# Minibinder variants against a salmon kininogen cystatin domain

The target is the cystatin kininogen-type domain of kininogen from Salmo salar.

Target sequence: CDDKDVEAAVDLALVKYNQKLPYGNQLALYQILESSKAQNDSCTQYFVEFNSRVTDCPAGGDKVWRDCDYLPTGNKVPRPCKATVHMSETDKKVLAVFCDPVEAP

Starting binder sequence: QNLAFLYIDLEVAKGIKSPAWTMFFLIQLRSVIEMTREERILKQILKFLNEYEKWLKKEFPKKEFQKLKKEIDSLKRLIRRKIAAIRRAQ

In silico complex, binder last:
């Protein structure tokens, strides 16, 4: 239940991150680490922590992160990420998403 | 080199109508500030906080704004402290 809503929040955060990324390659989800939420009658604010891995898809490309393959050379330490996402029945917006860099191979 | 990237949306943030939810966002933003190791990202957050504070001052009653301002000032102090630490290490 909450796991599927958390996965949706992470997906939205990564889609936004990859859309706005000005350089490099897209990130794909590796592992969801923690989540929390605040909610009222109609809205939920999700706070999610997750790890991502660098993929073979360039930033600005047409593919969504789910369709991208992890880069083998980027398989050192997954990138830790944090995001805040607002969700309601009618509106889903990413407030913030941040991912730390991985070192170059 | 791969550099860190932060997306933060001021217009979405302005859509938060509750002082309590605004406070929850600021607390989580502290987690991002603590996580980052790059002065560039810290400066980006500081710029965001300055603009967000101006908006919050206009949109919330003085009593509620002062609570939010207290947290924002705390975040700015943390940011400045981390920038100083990064510069000393270089």

Every structure and binding outcome here is computed rather than measured.

## Variant 1

Calculations indicate that swapping the binder's Phe5 to Met, Asp9 to Trp and Ile41 to Met strongly disfavors complex formation. In the starting design, which remains the template, Phe5 and Asp9 pair with the target backbone at Cys99 and Leu95, and Ile41 touches target Phe98. The variant cannot be placed reliably, so contacts cannot identify the costly swap.

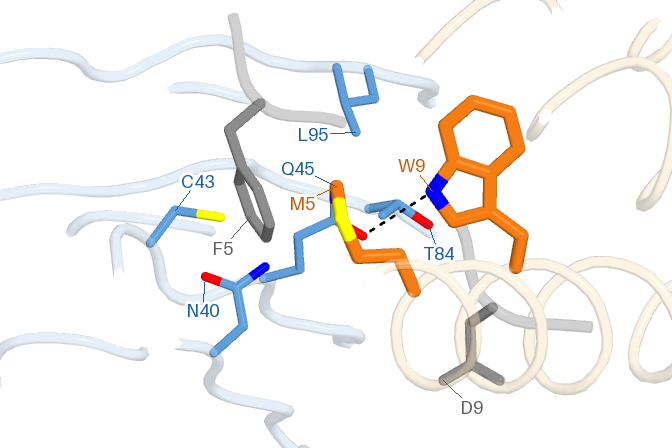
Phe5 to Met and Asp9 to Trp (old side chains gray, new orange), with the old binder overlaid on the new pose near target Asn40, Gln45 and Leu95 (blue). Only one of the repeated predictions is pictured each time, with dashes for its possible hydrogen bonds; the description keeps to bonds found in a majority of the models.

## Variant 2

With Ala4 to Pro, Phe5 to Val and Leu6 to Ile, the variant is predicted to bind less tightly than the template. Proline, which has no amide hydrogen, loses the backbone hydrogen bond to target Tyr23. Val5 gives up target Lys20, Pro22 and Cys99, while Ile6 keeps target Phe98. The combination may loosen this end of the binder's strand.

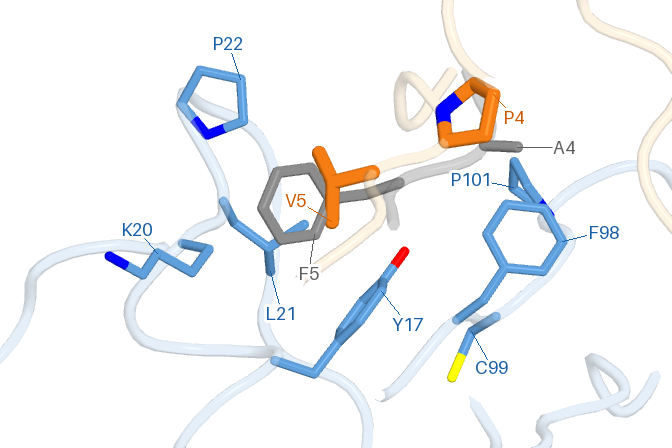
Phe5 to Val and Ala4 to Pro, with target Tyr17, Leu21, Phe98 and Pro101.

## Variant 3

Under Val12 to Met, Trp21 to Thr and Thr36 to His, the interface is expected to become much weaker. In the template, Val12 meets target Lys93 and Leu95, Trp21 covers the patch around target Ala38 and Gln45, and Thr36 touches target Phe98. No dependable pose emerges to explain the loss.

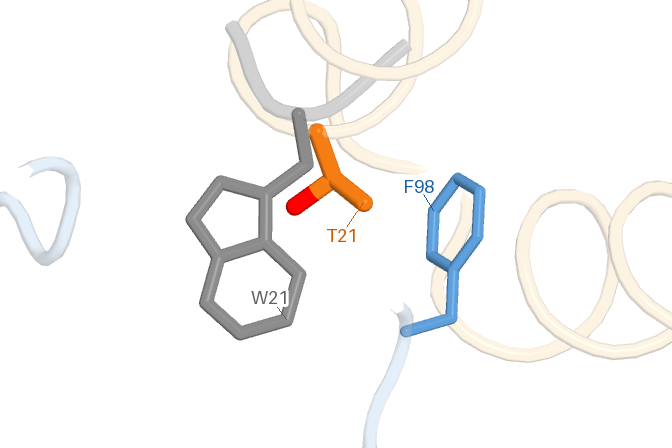
Trp21 to Thr, with the old binder overlaid on the new pose and target Phe98 drawn.

## Variant 4

Relative to the template, Phe5 to Val with Trp21 to Ser slightly strengthens the modelled association. Val5 retains only target Tyr17. Ser21, in the second helix, trades broad packing for a hydrogen bond from its backbone to target Gln45. These reduced contacts do not explain the gain. Both swaps enter the template.

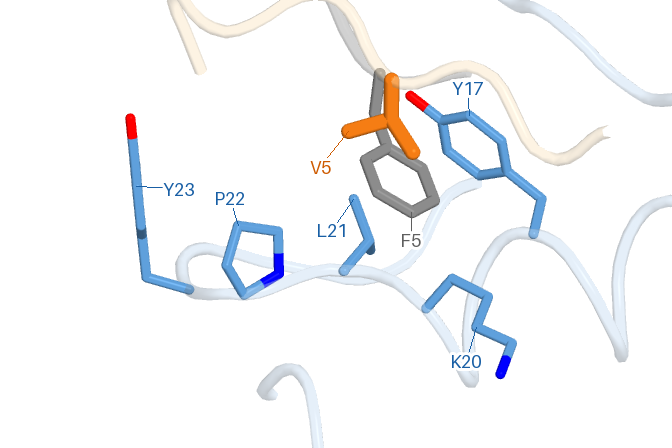
Phe5 to Val, with target Tyr17, Lys20, Leu21 and Pro22.

## Variant 5

For Leu3 to Gly, Val12 to Ala and Gln28 to Ala, predicted binding moves slightly upward. Gly3 largely releases target Pro22 and Tyr23, and Ala12 keeps target Lys93 but loses Leu95. Ala28 touches target Thr84 as well as Phe47, which binder Ser31 now also reaches. A smaller residue 28 may let the helix settle closer, though no swap is isolated. All three carry forward.

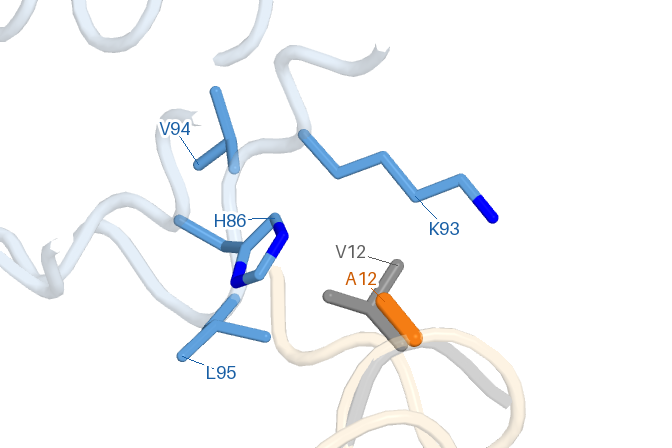
Val12 to Ala, with target Lys93 and Leu95.

## Variant 6

Calculations indicate that Phe24 to Ala disfavors complex formation. From the second helix, the ring spans target Ser36, Lys37, Ala38, Gln45 and Phe47, whereas alanine reaches only Phe47. This stretch of sheet probably needs a broad nonpolar side chain to cover it, and the template keeps Phe24.

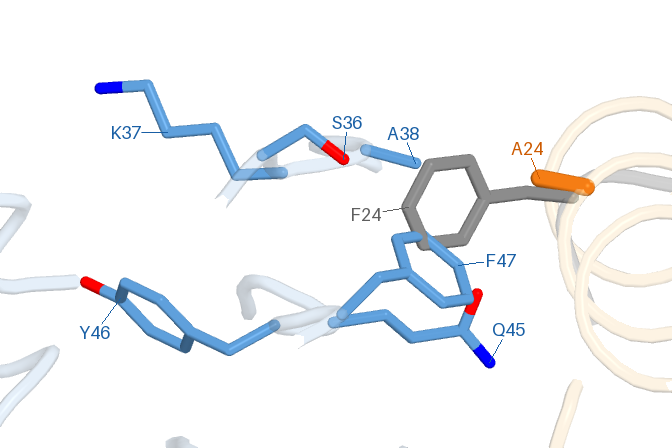
Phe24 to Ala, with target Ser36, Ala38, Gln45 and Phe47.

## Variant 7

With Ala13 to Trp and Ser31 to Glu, the modelled complex is less tight than the template's. Ala13 only grazes target Leu95, while tryptophan reaches target Phe47, Thr84 and Leu95. Glu31 replaces a hydrogen bond to target Lys82 with a salt bridge but sits near target Glu49. Charge repulsion or the added bulk may outweigh the new contacts.

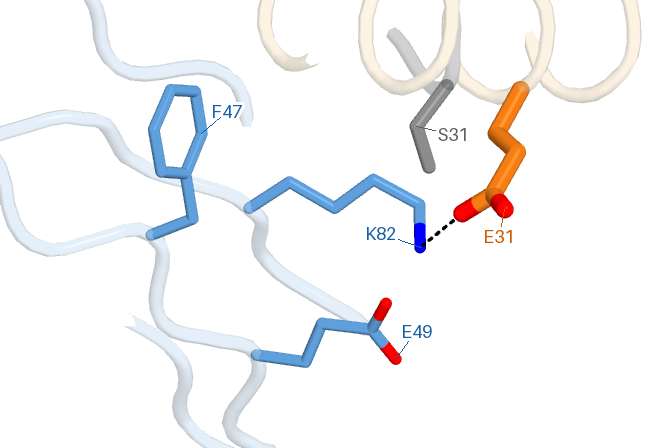
Ser31 to Glu, with target Phe47, Glu49 and Lys82.

## Variant 8

Under Val5 to Tyr, the predicted interface becomes neither stronger nor weaker. Tyrosine keeps target Tyr17 and Leu21, adds Lys20 and Pro22, and hydrogen-bonds to the target backbone at Lys20 and Cys99. Losses elsewhere, at target Tyr23 and Thr84, may offset this. The template keeps Val5.

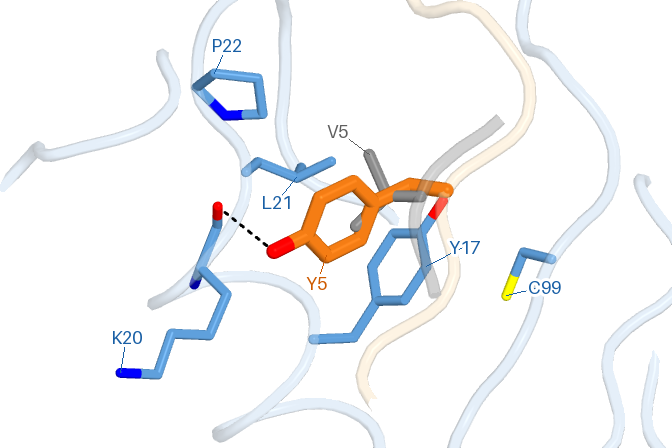
Val5 to Tyr, with target Tyr17, Lys20, Pro22 and Cys99.

## Variant 9

Relative to the template, Gln1 to Trp with Met35 to Tyr weakens the computed association. Trp1 lies against target Pro22 and Tyr23, where glutamine makes little contact. Tyr35 keeps most of methionine's neighbors, loses target Cys99 and hydrogen-bonds to target Asp100. These contacts offer no clear cause for the decline.

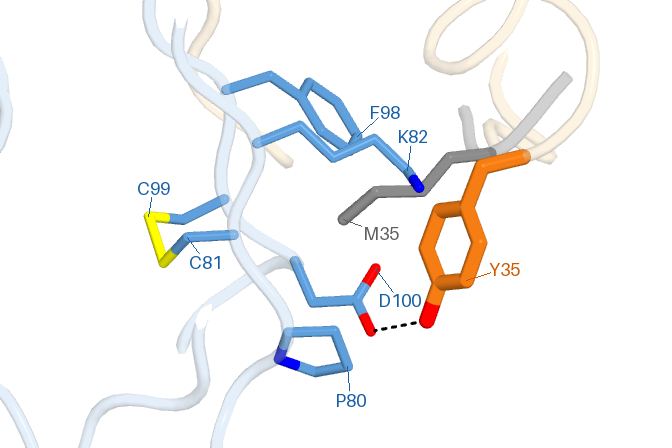
Met35 to Tyr, with target Pro80, Lys82, Phe98 and Asp100.

## Variant 10

For Val5 to Tyr, Ile8 to Leu and Ala28 to Phe, predicted binding stays about level. Tyr5 again reaches further than valine, and Phe28 adds target Lys82, Ala83 and Ala96. Leu8, however, only brushes target Ala96, on which isoleucine rests. Gains and losses may cancel, and the template is unchanged.

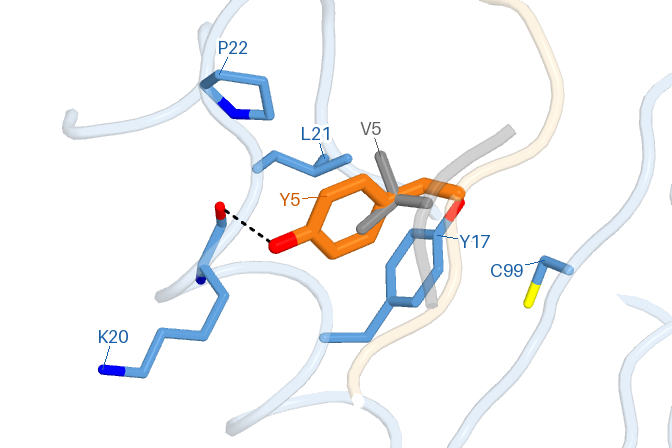
Val5 to Tyr, with target Tyr17, Lys20, Leu21 and Pro22.

## Variant 11

Calculations indicate that Gln1 to His with Val5 to Phe slightly favors complex formation. Residue 1 goes from grazing target Tyr23 to touching Gly24. Phe5 regains target Lys20 and Pro22 and the backbone pairing with Cys99. The ring may steady the strand, but tyrosine makes similar contacts without benefit, so neither swap earns sole credit. Both join the template.

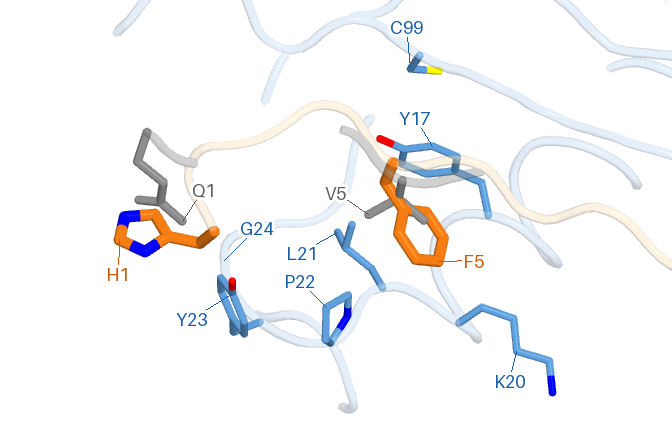
Val5 to Phe and Gln1 to His, with target Tyr17, Lys20, Gly24 and Cys99.

## Variant 12

With Phe5 to Tyr, Leu6 to Met and Ile16 to Lys, the variant is expected to bind less tightly than the template. Tyr5 and Met6 preserve their predecessors' contacts, and Tyr5 adds a hydrogen bond to the backbone of target Lys20. Ile16, in a loop, lightly touches target Gln45 and Leu95, whereas lysine finds no stable partner. A charge may suit that partly nonpolar spot poorly.

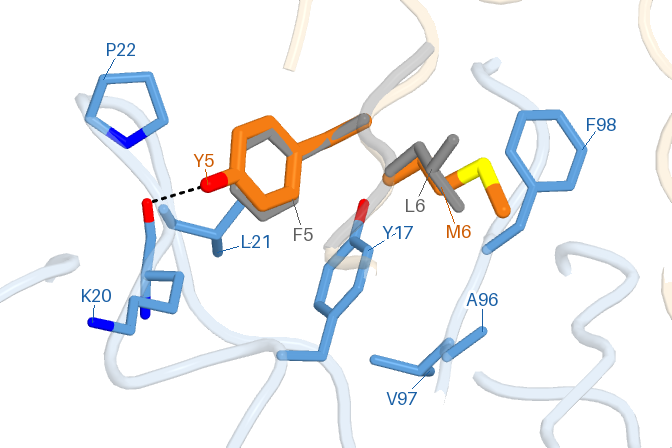
Phe5 to Tyr and Leu6 to Met, with target Tyr17, Lys20 and Phe98.

## Variant 13

Under Tyr7 to Glu and Met35 to Leu, the modelled interface becomes weaker. Glu7 keeps the backbone pairing and stays beside target Lys16 and Lys20, but loses tyrosine's packing against target Val94 and Val97. Leu35 no longer reaches target Asp100. Lost packing may matter more than a new salt bridge between binder Asp9 and target Lys16.

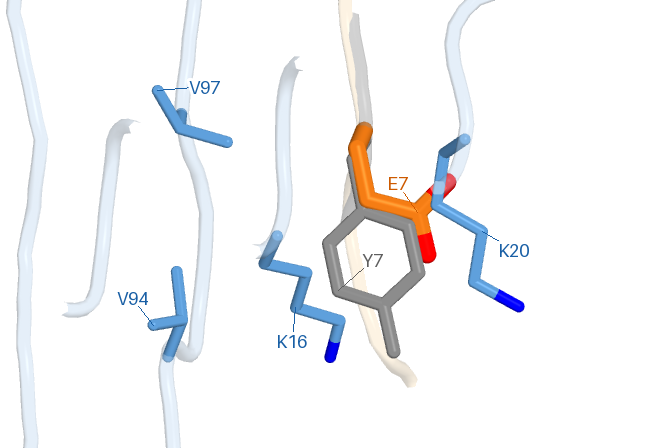
Tyr7 to Glu, with target Lys16, Lys20, Val94 and Val97.

## Variant 14

Relative to the template, Met35 to Tyr leaves the predicted association essentially unaltered. Like methionine, the ring meets target Pro80, Lys82, Phe98 and Asp100, and it adds Val102. This end of the helix seems to accept an aromatic residue without benefiting from it. Met35 stays.

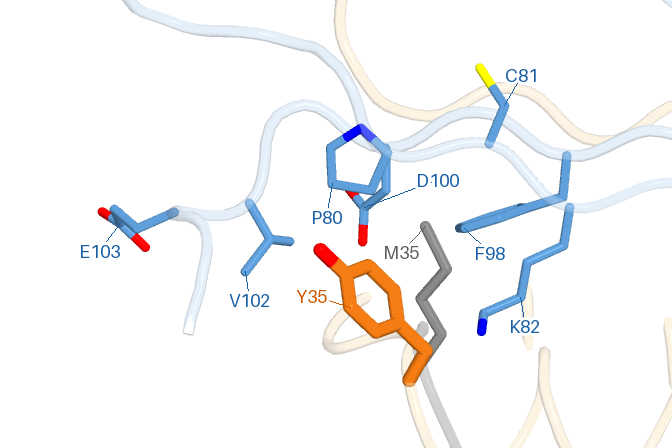
Met35 to Tyr, with target Pro80, Phe98, Asp100 and Val102.

## Variant 15

For Ser21 to Leu, predicted binding moves upward. Leucine exchanges serine's backbone hydrogen bond to target Gln45 for packing against target Ala38 and Gln39. The backbone of binder Phe25 now bonds to that glutamine, and binder Ile16 settles against target His86 and Leu95. A medium nonpolar side chain probably seats this region better. Leu21 enters the template.

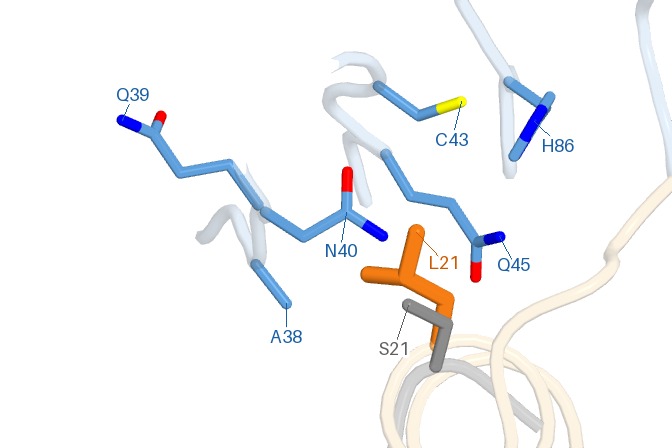
Ser21 to Leu, with target Ala38, Gln39, Gln45 and His86.

## Variant 16

Calculations indicate that Ala12 to Ile, Ile16 to Thr and Ile41 to Val together disfavor complex formation. Ile12 adds target Leu95, and Val41 keeps target Phe98. Thr16 hydrogen-bonds to target Gln45 but leaves His86 and Leu95. Reduced nonpolar cover at binder position 16 is a plausible cause, consistent with variant 12, though it is never tested alone.

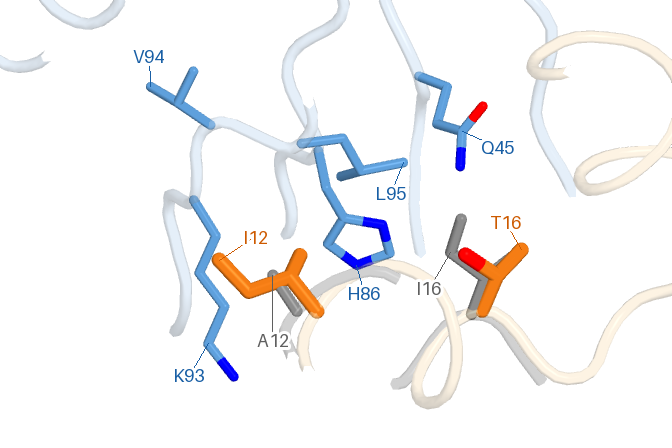
Ala12 to Ile and Ile16 to Thr, with target Gln45, His86, Lys93 and Leu95.

## Variant 17

The Leu6 to Ile variant is predicted to bind about as tightly as the template. Both isomers rest against target Phe98, suggesting that this strand position tolerates either branching pattern. Contacts at the binder's N-terminus rearrange without evident benefit, and Leu6 stays.

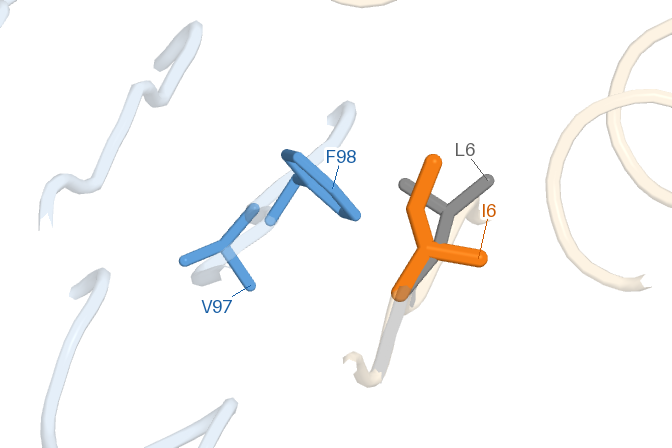
Leu6 to Ile, with target Val97 and Phe98.

## Variant 18

Under Thr36 to Phe, the computed interface becomes weaker. Either residue touches target Phe98 from the loop after the second helix, so the ring gains no partner. Binder Asn2 loses hydrogen bonds to target Asn25 and Arg79 while other N-terminal contacts form. Extra bulk may disturb an already crowded site, and Thr36 stays.

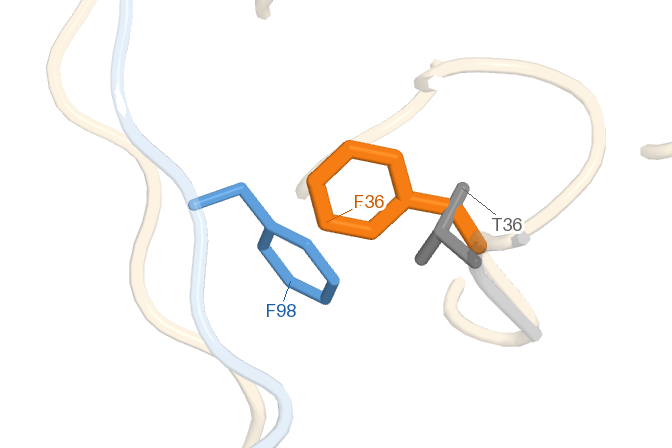
Thr36 to Phe, with target Phe98.

## Overall best design

Variant 15 ranks highest, with predicted binding far better than the starting design's. It carries Gln1 to His, Leu3 to Gly, Val12 to Ala, Trp21 to Leu and Gln28 to Ala, with position 5 back at phenylalanine.

Final binder sequence: HNGAFLYIDLEAAKGIKSPALTMFFLIALRSVIEMTREERILKQILKFLNEYEKWLKKEFPKKEFQKLKKEIDSLKRLIRRKIAAIRRAQ

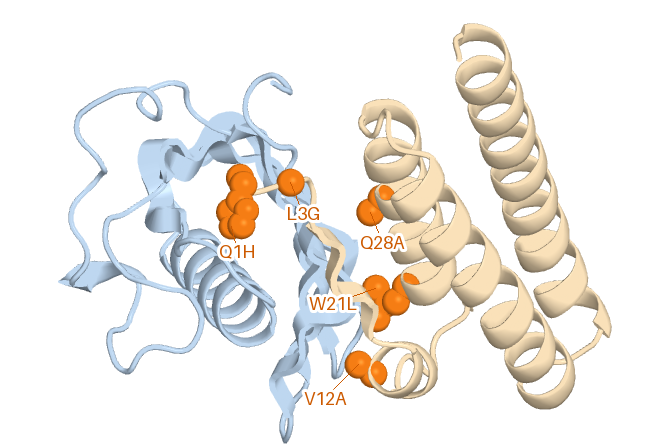
The whole final complex, with the target pale blue, the binder pale orange and side chains that differ from the start as orange spheres.

## What this target wants from a binder

The predictions favor a binder strand whose positions 5, 7 and 9 pair with the backbone of target Cys99, Val97 and Leu95. The best design places Phe5 and Tyr7 against the target helix, although position 5 also tolerates valine or tyrosine.

Across the target sheet, they favor nonpolar cover from the binder's second helix. Single swaps support a large ring at 24 over alanine, and leucine at 21 over serine. Grouped swaps give weaker support to isoleucine at 16, alanine at 12 and 28, and uncharged serine at 31, near target Lys82 and Glu49.

Around target Phe98, moderate side chains suffice: binder Leu6, Val32, Met35, Thr36 and Ile41, with isoleucine tolerated at 6 and tyrosine at 35. The predictions argue against alanine at 24 and phenylalanine at 36 and, less certainly, against glutamate at 7 or 31 and polar residues at 16. Additional contacts alone do not reliably improve predicted binding.